Scientist: The target is an ArnR1-like winged helix-turn-helix domain-containing protein from unclassified Archaea.

Target sequence: MDSSLEQVLGDDEINNLIITVLSDMNAMIIFNQISNSSINSEKVYFYISDAVTKKDYEAGLNKLVKLGMIRLEQDEISLTYKAIQVGNYIRNNL

Starting minibinder: DSKKIELLKEVLDNLKEILEKSDIPEVKEVLEKIEEIEKIAEETGDAEIVMKKFIPILKEIVDAILIVKKEEVKKKKKQ

Folding the sequences together gives this model.
Amino acid sequence: MDSSLEQVLGDDEINNLIITVLSDMNAMIIFNQISNSSINSEKVYFYISDAVTKKDYEAGLNKLVKLGMIRLEQDEISLTYKAIQVGNYIRNNL
Amino acid sequence: DSKKIELLKEVLDNLKEILEKSDIPEVKEVLEKIEEIEKIAEETGDAEIVMKKFIPILKEIVDAILIVKKEEVKKKKKQ
């Protein structure tokens, strides 16, 4: 259950997550808007509402929750340790 | 691994289809980079090589897609 909270991902696992997010355009756009700090879900939607419908936004958000990339608690979005590792990998391979 | 490269090719094809719609120069530049990566995917069949080329341009790709999607929304409102 909680053992994955500190799990360090290998390169192959990180690349699989990146590919999976990229295969869902709504998830990709949403993930691009999230920083290392928590952010209100309606604020994220506001920033991209000219590009996605609310329905598609909610579907993409749910995809990210299912992937374990974000936590959504009372309309606050935060990155998981899994997502932070993905972001660091991307930054380190620019 | 063969499944990973096939998923990447599918992602690349989908990105091309989306970005080909636009005449905006910044989007065309990203499309050219995607076409180069697609060629590498066909020539090598190696997901790791493809990912090394893909990762540095991810931000540009997202920015280009946002441009295209905003134009699509504007066109639908005019109809």

All structures and outcomes here are computed predictions, not measurements.

The first trial makes I18->W, M51->Q and K70->E in the binder. I18 rests on target M25, M51 on target N15, I18 and I19, and K70 forms a salt bridge with target D50. What is the verdict: tighter, looser or the same binding?

Colleague: Far looser, by prediction, and no reliable pose emerges. Glutamate probably repels D50, glutamine may suit the isoleucines poorly, and tryptophan may crowd M25, but their effects cannot be separated.

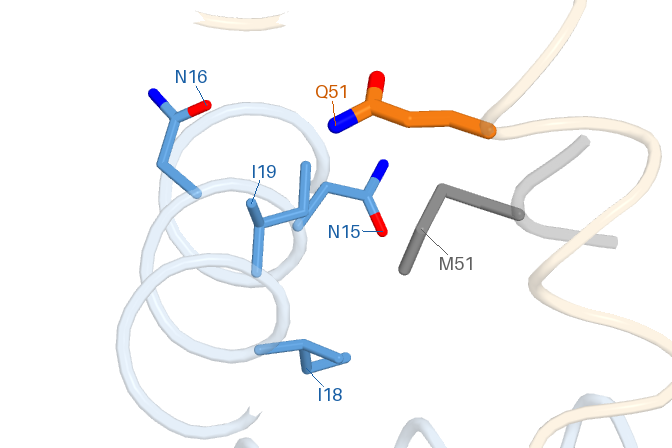
Binder M51->Q beside target N15, I18 and I19, with the old side chain gray, the new one orange and target residues blue. Here and below, any dashes link polar atoms that lie close in one sampled model; the text follows the consensus of the predictions, so the two can differ.

Scientist: Binder F54 lies against target L22, and L66 against target I29. Does F54->R with L66->F improve binding?

Colleague: No, it is a large predicted regression, with no dependable placement of the binder. Arginine would bring a charge onto a hydrophobic surface, and the rigid phenylalanine ring may not fit where leucine does.

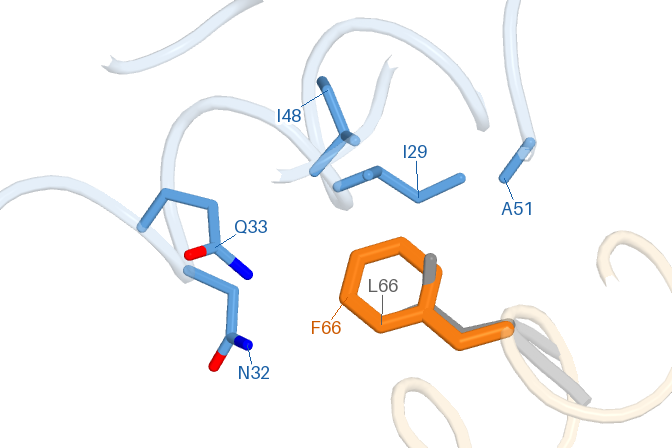
Binder L66->F near target I29, N32 and I48, with the variant laid onto the earlier design's pose.

Scientist: In the binder's first helix, L7 and L8 touch target I19, and V11 touches target S23. Any binding penalty from L7->F, L8->F and V11->I?

Colleague: Yes, a heavy one is predicted, and the new contacts are uncertain. All three side chains stay hydrophobic but grow, so this face of the helix may lack room for their combined bulk.

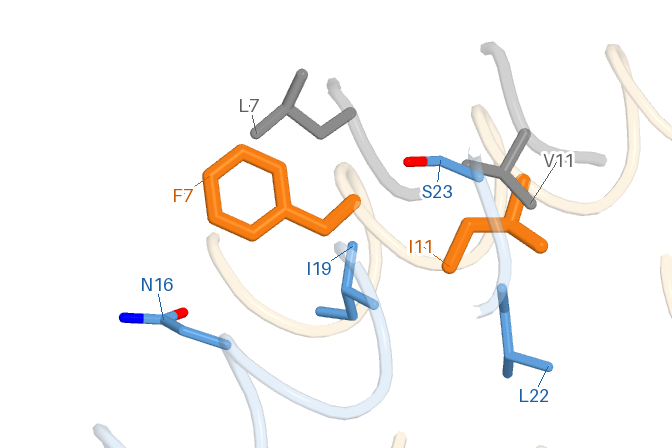
Binder V11->I and L7->F with target N16, I19, L22 and S23.

Scientist: Binder K70 pairs with target D50. In what direction, if any, would K70->T alone move binding?

Colleague: Downward, in the prediction, and the pose becomes unreliable. Threonine is short and neutral, so losing the salt bridge is a likely cause.

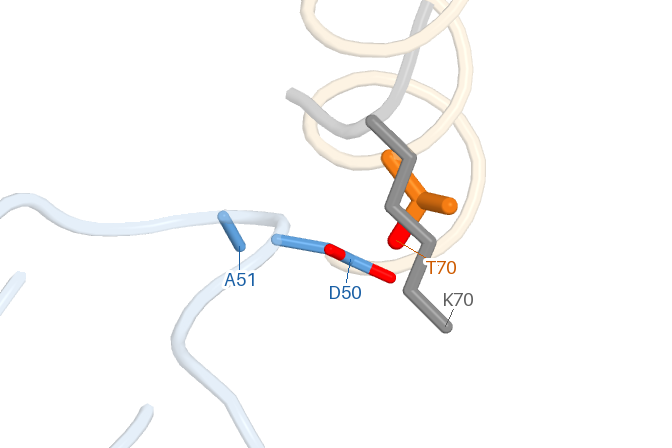
Binder K70->T beside target D50 and A51.

Scientist: Next come M51->S, P56->S and V62->E. Binder M51 covers target N15, I18 and I19, P56 meets target L94 from a loop, and V62 meets target M28 and N32. Is it true that this variant binds more poorly than the working design?

Colleague: Yes, it is expected to bind much more poorly, and it has no trustworthy pose. The serines offer less nonpolar surface, and glutamate may be costly to bury beside M28. Any of these could contribute.

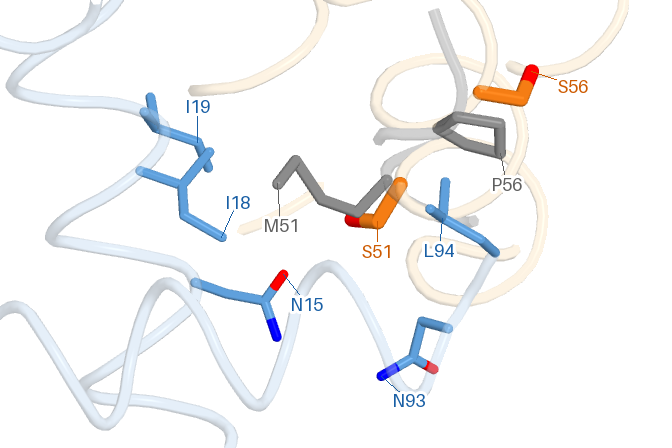
Binder M51->S and P56->S with target N15, I18, I19, N93 and L94.

Scientist: Binder I65 only grazes target M25, M28 and I29, while V73 rests on target D50. With I65->N and V73->K, is binding tighter, looser or the same?

Colleague: About the same, as modelled, but the binder sits differently. N65 hydrogen-bonds to target Y89 and touches target N93 and L94, while K73 has no lasting partner. Because the pose changes, this says little about either substitution in the original arrangement. The starting sequence remains the working design.

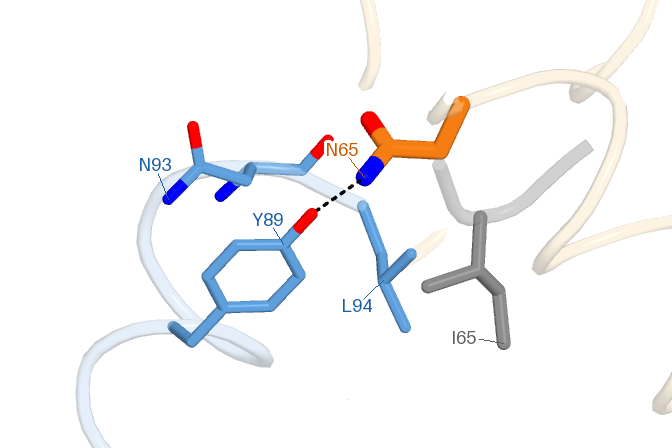
Binder I65->N near target Y89, N93 and L94, with the old binder laid onto the new pose.

Scientist: Binder L8 contacts target I19, K59 brushes target N32, and I65 skims target M25, M28 and I29. Do L8->N, K59->D and I65->L together represent an improvement?

Colleague: Yes, a predicted improvement, and all three enter the working design. N8 still touches I19, D59 still only brushes N32, and L65 settles against M25. Target I19 also gains binder V11 and F54 as neighbors, while losing binder K4. Better seating on M25 and I19 may explain the gain, though no single substitution can take the credit.

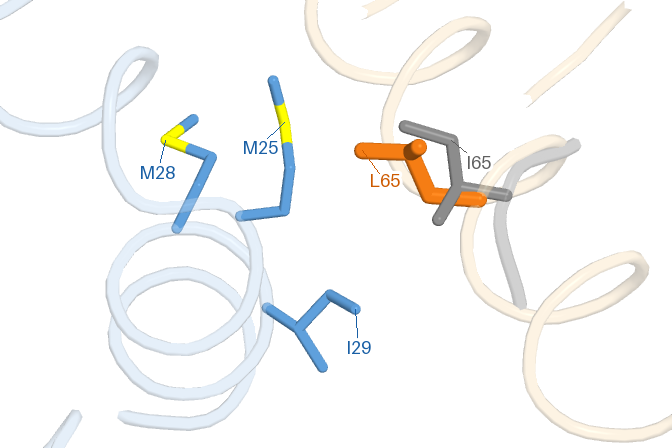
Binder I65->L beside target M25, M28 and I29.

Scientist: Binder L66 leans on target I29, and K70 now lies against target D50 and A51. Any penalty from L66->S with K70->R?

Colleague: Yes, a large computed penalty, with no convincing pose. Arginine keeps the positive charge, which makes the loss of leucine's hydrophobic contact the likelier cause, but arginine's different shape could also matter.

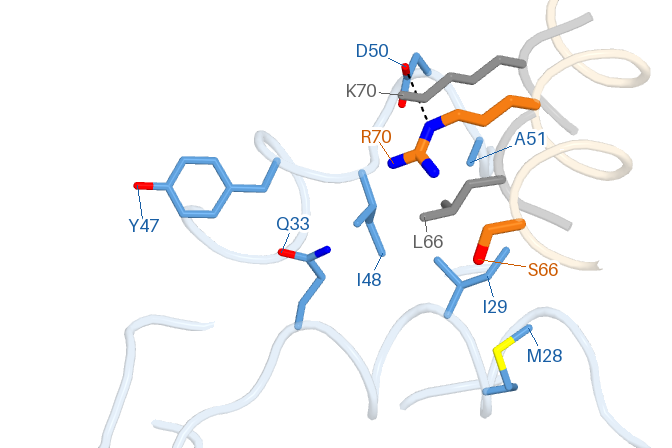
Binder K70->R and L66->S with target I29, I48, D50 and A51.

Scientist: Binder L15 touches target M25, and F54 spans target I19 and L22. Which way, if any, would L15->M with F54->W move binding?

Colleague: Sharply downward, by prediction. M15 has no stable contact, and W54 lies on target I18 and L22. Binder D59 gains a hydrogen bond to target N32, but binder L58 loses target L22 and I90. The larger ring may be disturbing the neighboring hydrophobic packing, although its effect is not isolated.

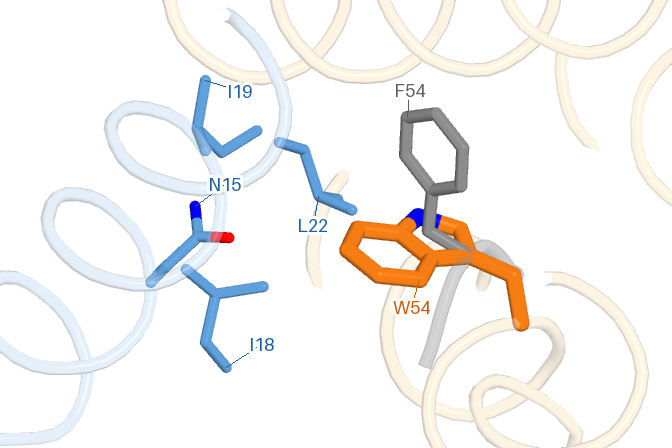
Binder F54->W among target N15, I18, I19 and L22.

Scientist: Now take L7->P, I55->N and L66->Y. Binder L7 meets target I19, I55 nestles among target I18, Y89, I90 and N93, and L66 meets target I29. Does this variant bind more poorly than the working design?

Colleague: Yes, far more poorly in the prediction, which leaves its position unresolved. Proline can disrupt the first helix, asparagine puts a polar group into a largely hydrophobic patch, and tyrosine may be too bulky. Each is a plausible contributor.

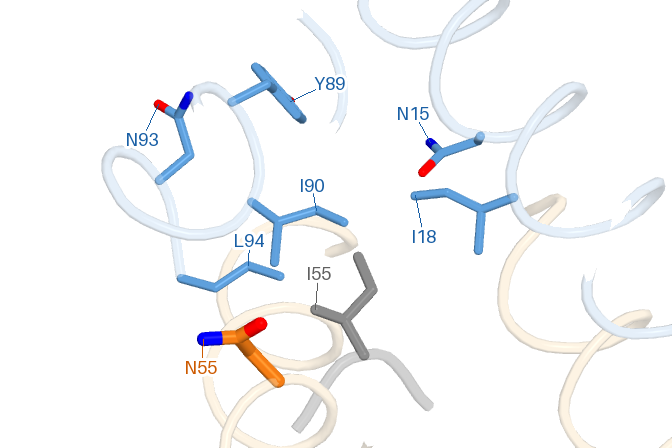
Binder I55->N among target I18, Y89, I90 and N93.

Scientist: Binder L58 contacts target L22 and I90, and V62 contacts target M28 and N32. Give a verdict on L58->F with V62->M: tighter, looser or the same?

Colleague: Much looser, as computed, with no pose firm enough to read contacts from. These positions lie one helical turn apart, and enlarging both may hold the helix away from the target.

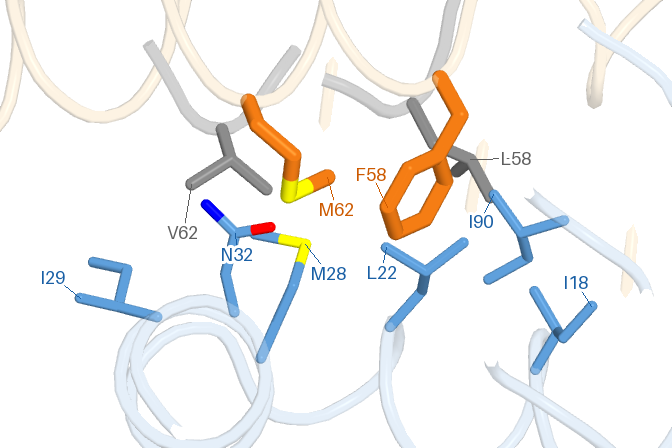
Binder L58->F and V62->M with target L22, M28, N32 and I90.

Scientist: Binder P56 now only skims target N93 and L94, while V73 touches target D50 and A51. Is P56->Q with V73->M an improvement?

Colleague: No, predicted binding is about level, so neither is kept. Q56 skims the same residues, and M73 extends its reach to target V52 and T53. Meanwhile, binder V11 loses target I19 and S23, and binder L15 loses target M25. The gains and losses may cancel.

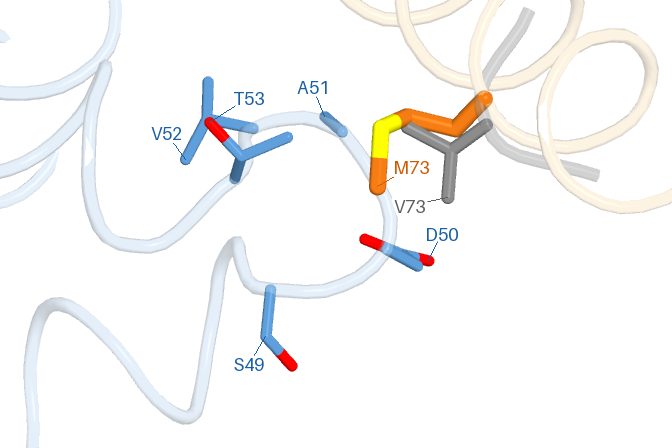
Binder V73->M beside target D50, A51, V52 and T53.

Scientist: That leaves binder V73 against target D50 and A51. Any binding penalty from V73->R alone?

Colleague: None; it is a predicted bonus, and R73 joins the working design. It hydrogen-bonds to the backbone of target S49 and V52 and lies along target D50, A51 and T53. Arginine's long reach and multiple hydrogen-bond donors probably suit this loop, where backbone carbonyls are not tied up in a helix.

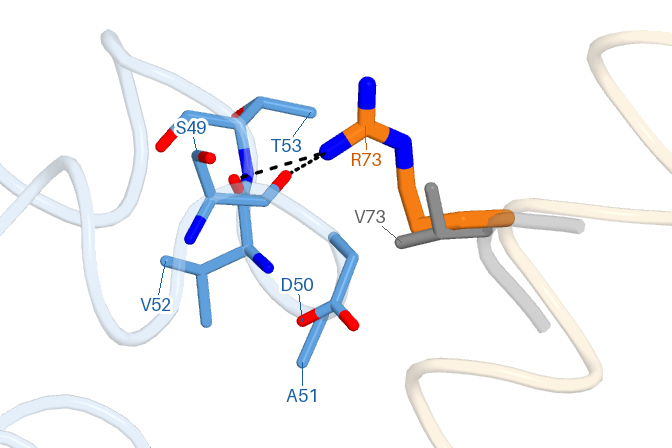
Binder V73->R beside target S49, D50, A51, V52 and T53.

Scientist: Binder L15 rests on target M25, and binder E48 has no persistent target contact. In what direction would L15->Q with E48->S move binding, if at all?

Colleague: Upward, according to the prediction, and both are carried forward. Q15 only grazes target L22 and M28, and S48 has no persistent partner either. The contacts do not explain the gain.

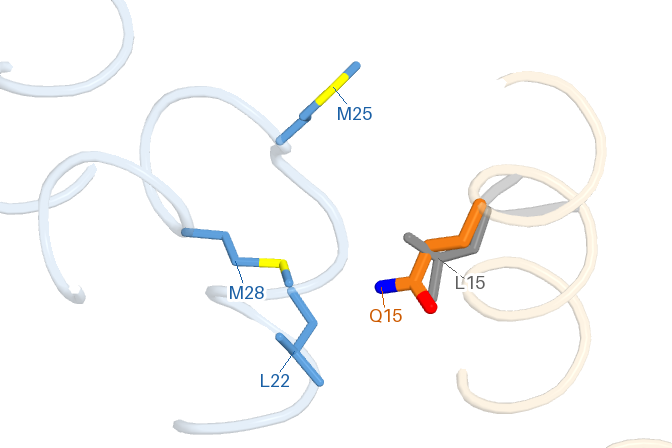
Binder L15->Q near target L22, M25 and M28.

Scientist: Consider Q15->F, M51->D and R73->K. Binder Q15 grazes target L22 and M28, M51 covers target N15, I18 and I19, and R73 touches target A51 while bonding to the backbone of target S49 and V52. In your opinion, is this variant weaker than the working design?

Colleague: Yes, it is predicted to be far weaker, with no well-defined pose. Aspartate would put a charge against the isoleucines, lysine may not reproduce arginine's hydrogen bonds, and phenylalanine adds bulk. The variants that replace M51 all fare badly, but each carries other substitutions too.

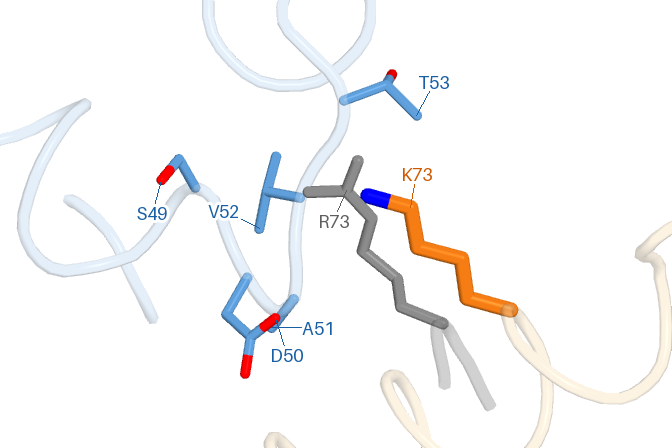
Binder R73->K beside target S49, A51 and V52.

Scientist: Binder V11 sits against target I19, L22 and S23. Your verdict on V11->N: tighter, looser or unchanged?

Colleague: Far looser, as modelled. N11 keeps only S23, and binder F54 loses target I19. A new hydrogen bond from binder Q15 to the backbone of target L22 does not make up for it. Asparagine is close to valine in size, so its polarity is the likely problem on this hydrophobic patch.

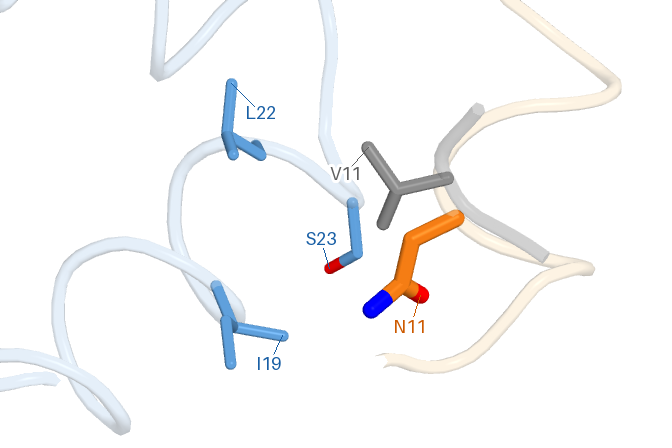
Binder V11->N beside target I19, L22 and S23.

Scientist: Binder D13 makes no sustained target contact, and L58 touches target L22 and I90. Does D13->K with L58->I improve binding?

Colleague: Yes, an improvement is predicted, and both are kept. K13 has no sustained contact either, while I58 retains L22 and loses I90, so these contacts offer no clear explanation. A subtler fit or the altered surface charge could be responsible.

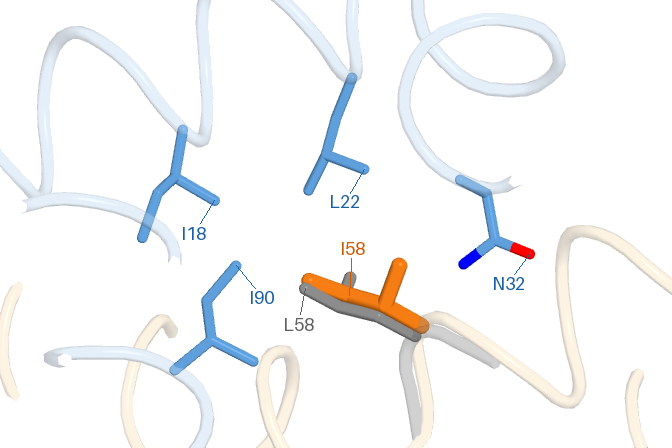
Binder L58->I with target I18, L22, N32 and I90.

Scientist: Which design is best overall?

Colleague: The one carrying L8->N, D13->K, L15->Q, E48->S, L58->I, K59->D, I65->L and V73->R. It is predicted to bind far better than the start, and its interface is modelled with confidence.

Final design: DSKKIELNKEVLKNQKEILEKSDIPEVKEVLEKIEEIEKIAEETGDASIVMKKFIPIIDEIVDALLIVKKEERKKKKKQ

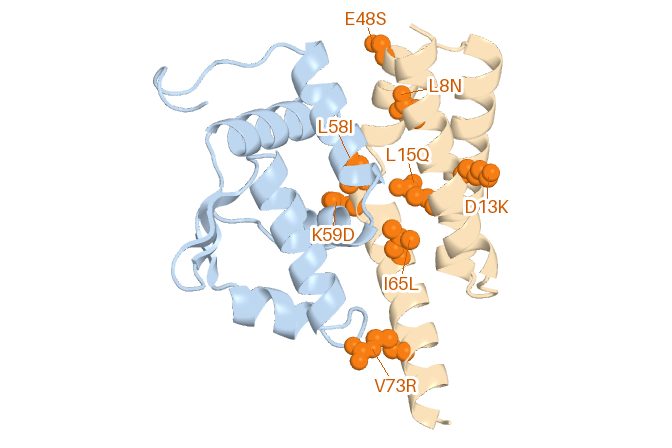
The whole final complex, with the target pale blue, the binder pale orange and the side chains that differ from the start as orange spheres.

Scientist: What does this target want from a binder?

Colleague: The predictions favor a closely fitted hydrophobic center. Binder L7, V11, M51, F54 and I58 cover the target's I18, I19 and L22, while binder I55 also reaches target Y89 and I90. Alongside them, binder I18, V62, L65 and L66 cover target M25, M28 and I29. The case for a small nonpolar side chain at binder position 11 is the clearest, since it is changed alone. Elsewhere, combined substitutions suggest keeping methionine at 51, phenylalanine at 54 and aliphatic side chains at the rest.

At the edges, the predictions favor charged and polar partners. Binder K70 pairs with target D50, and R73 bonds to the backbone of the same loop, each choice supported by a single substitution. Binder K4 also pairs with target D12, and D59 hydrogen-bonds to target N32, though neither is tested alone. Binder positions 8 and 15 accept polar amides, so not every leucine at the interface needs preserving.

The predictions argue against polar or charged groups in the hydrophobic center, larger aromatic rings in its packed positions, proline within the first helix, and giving up the positive charge that faces target D50.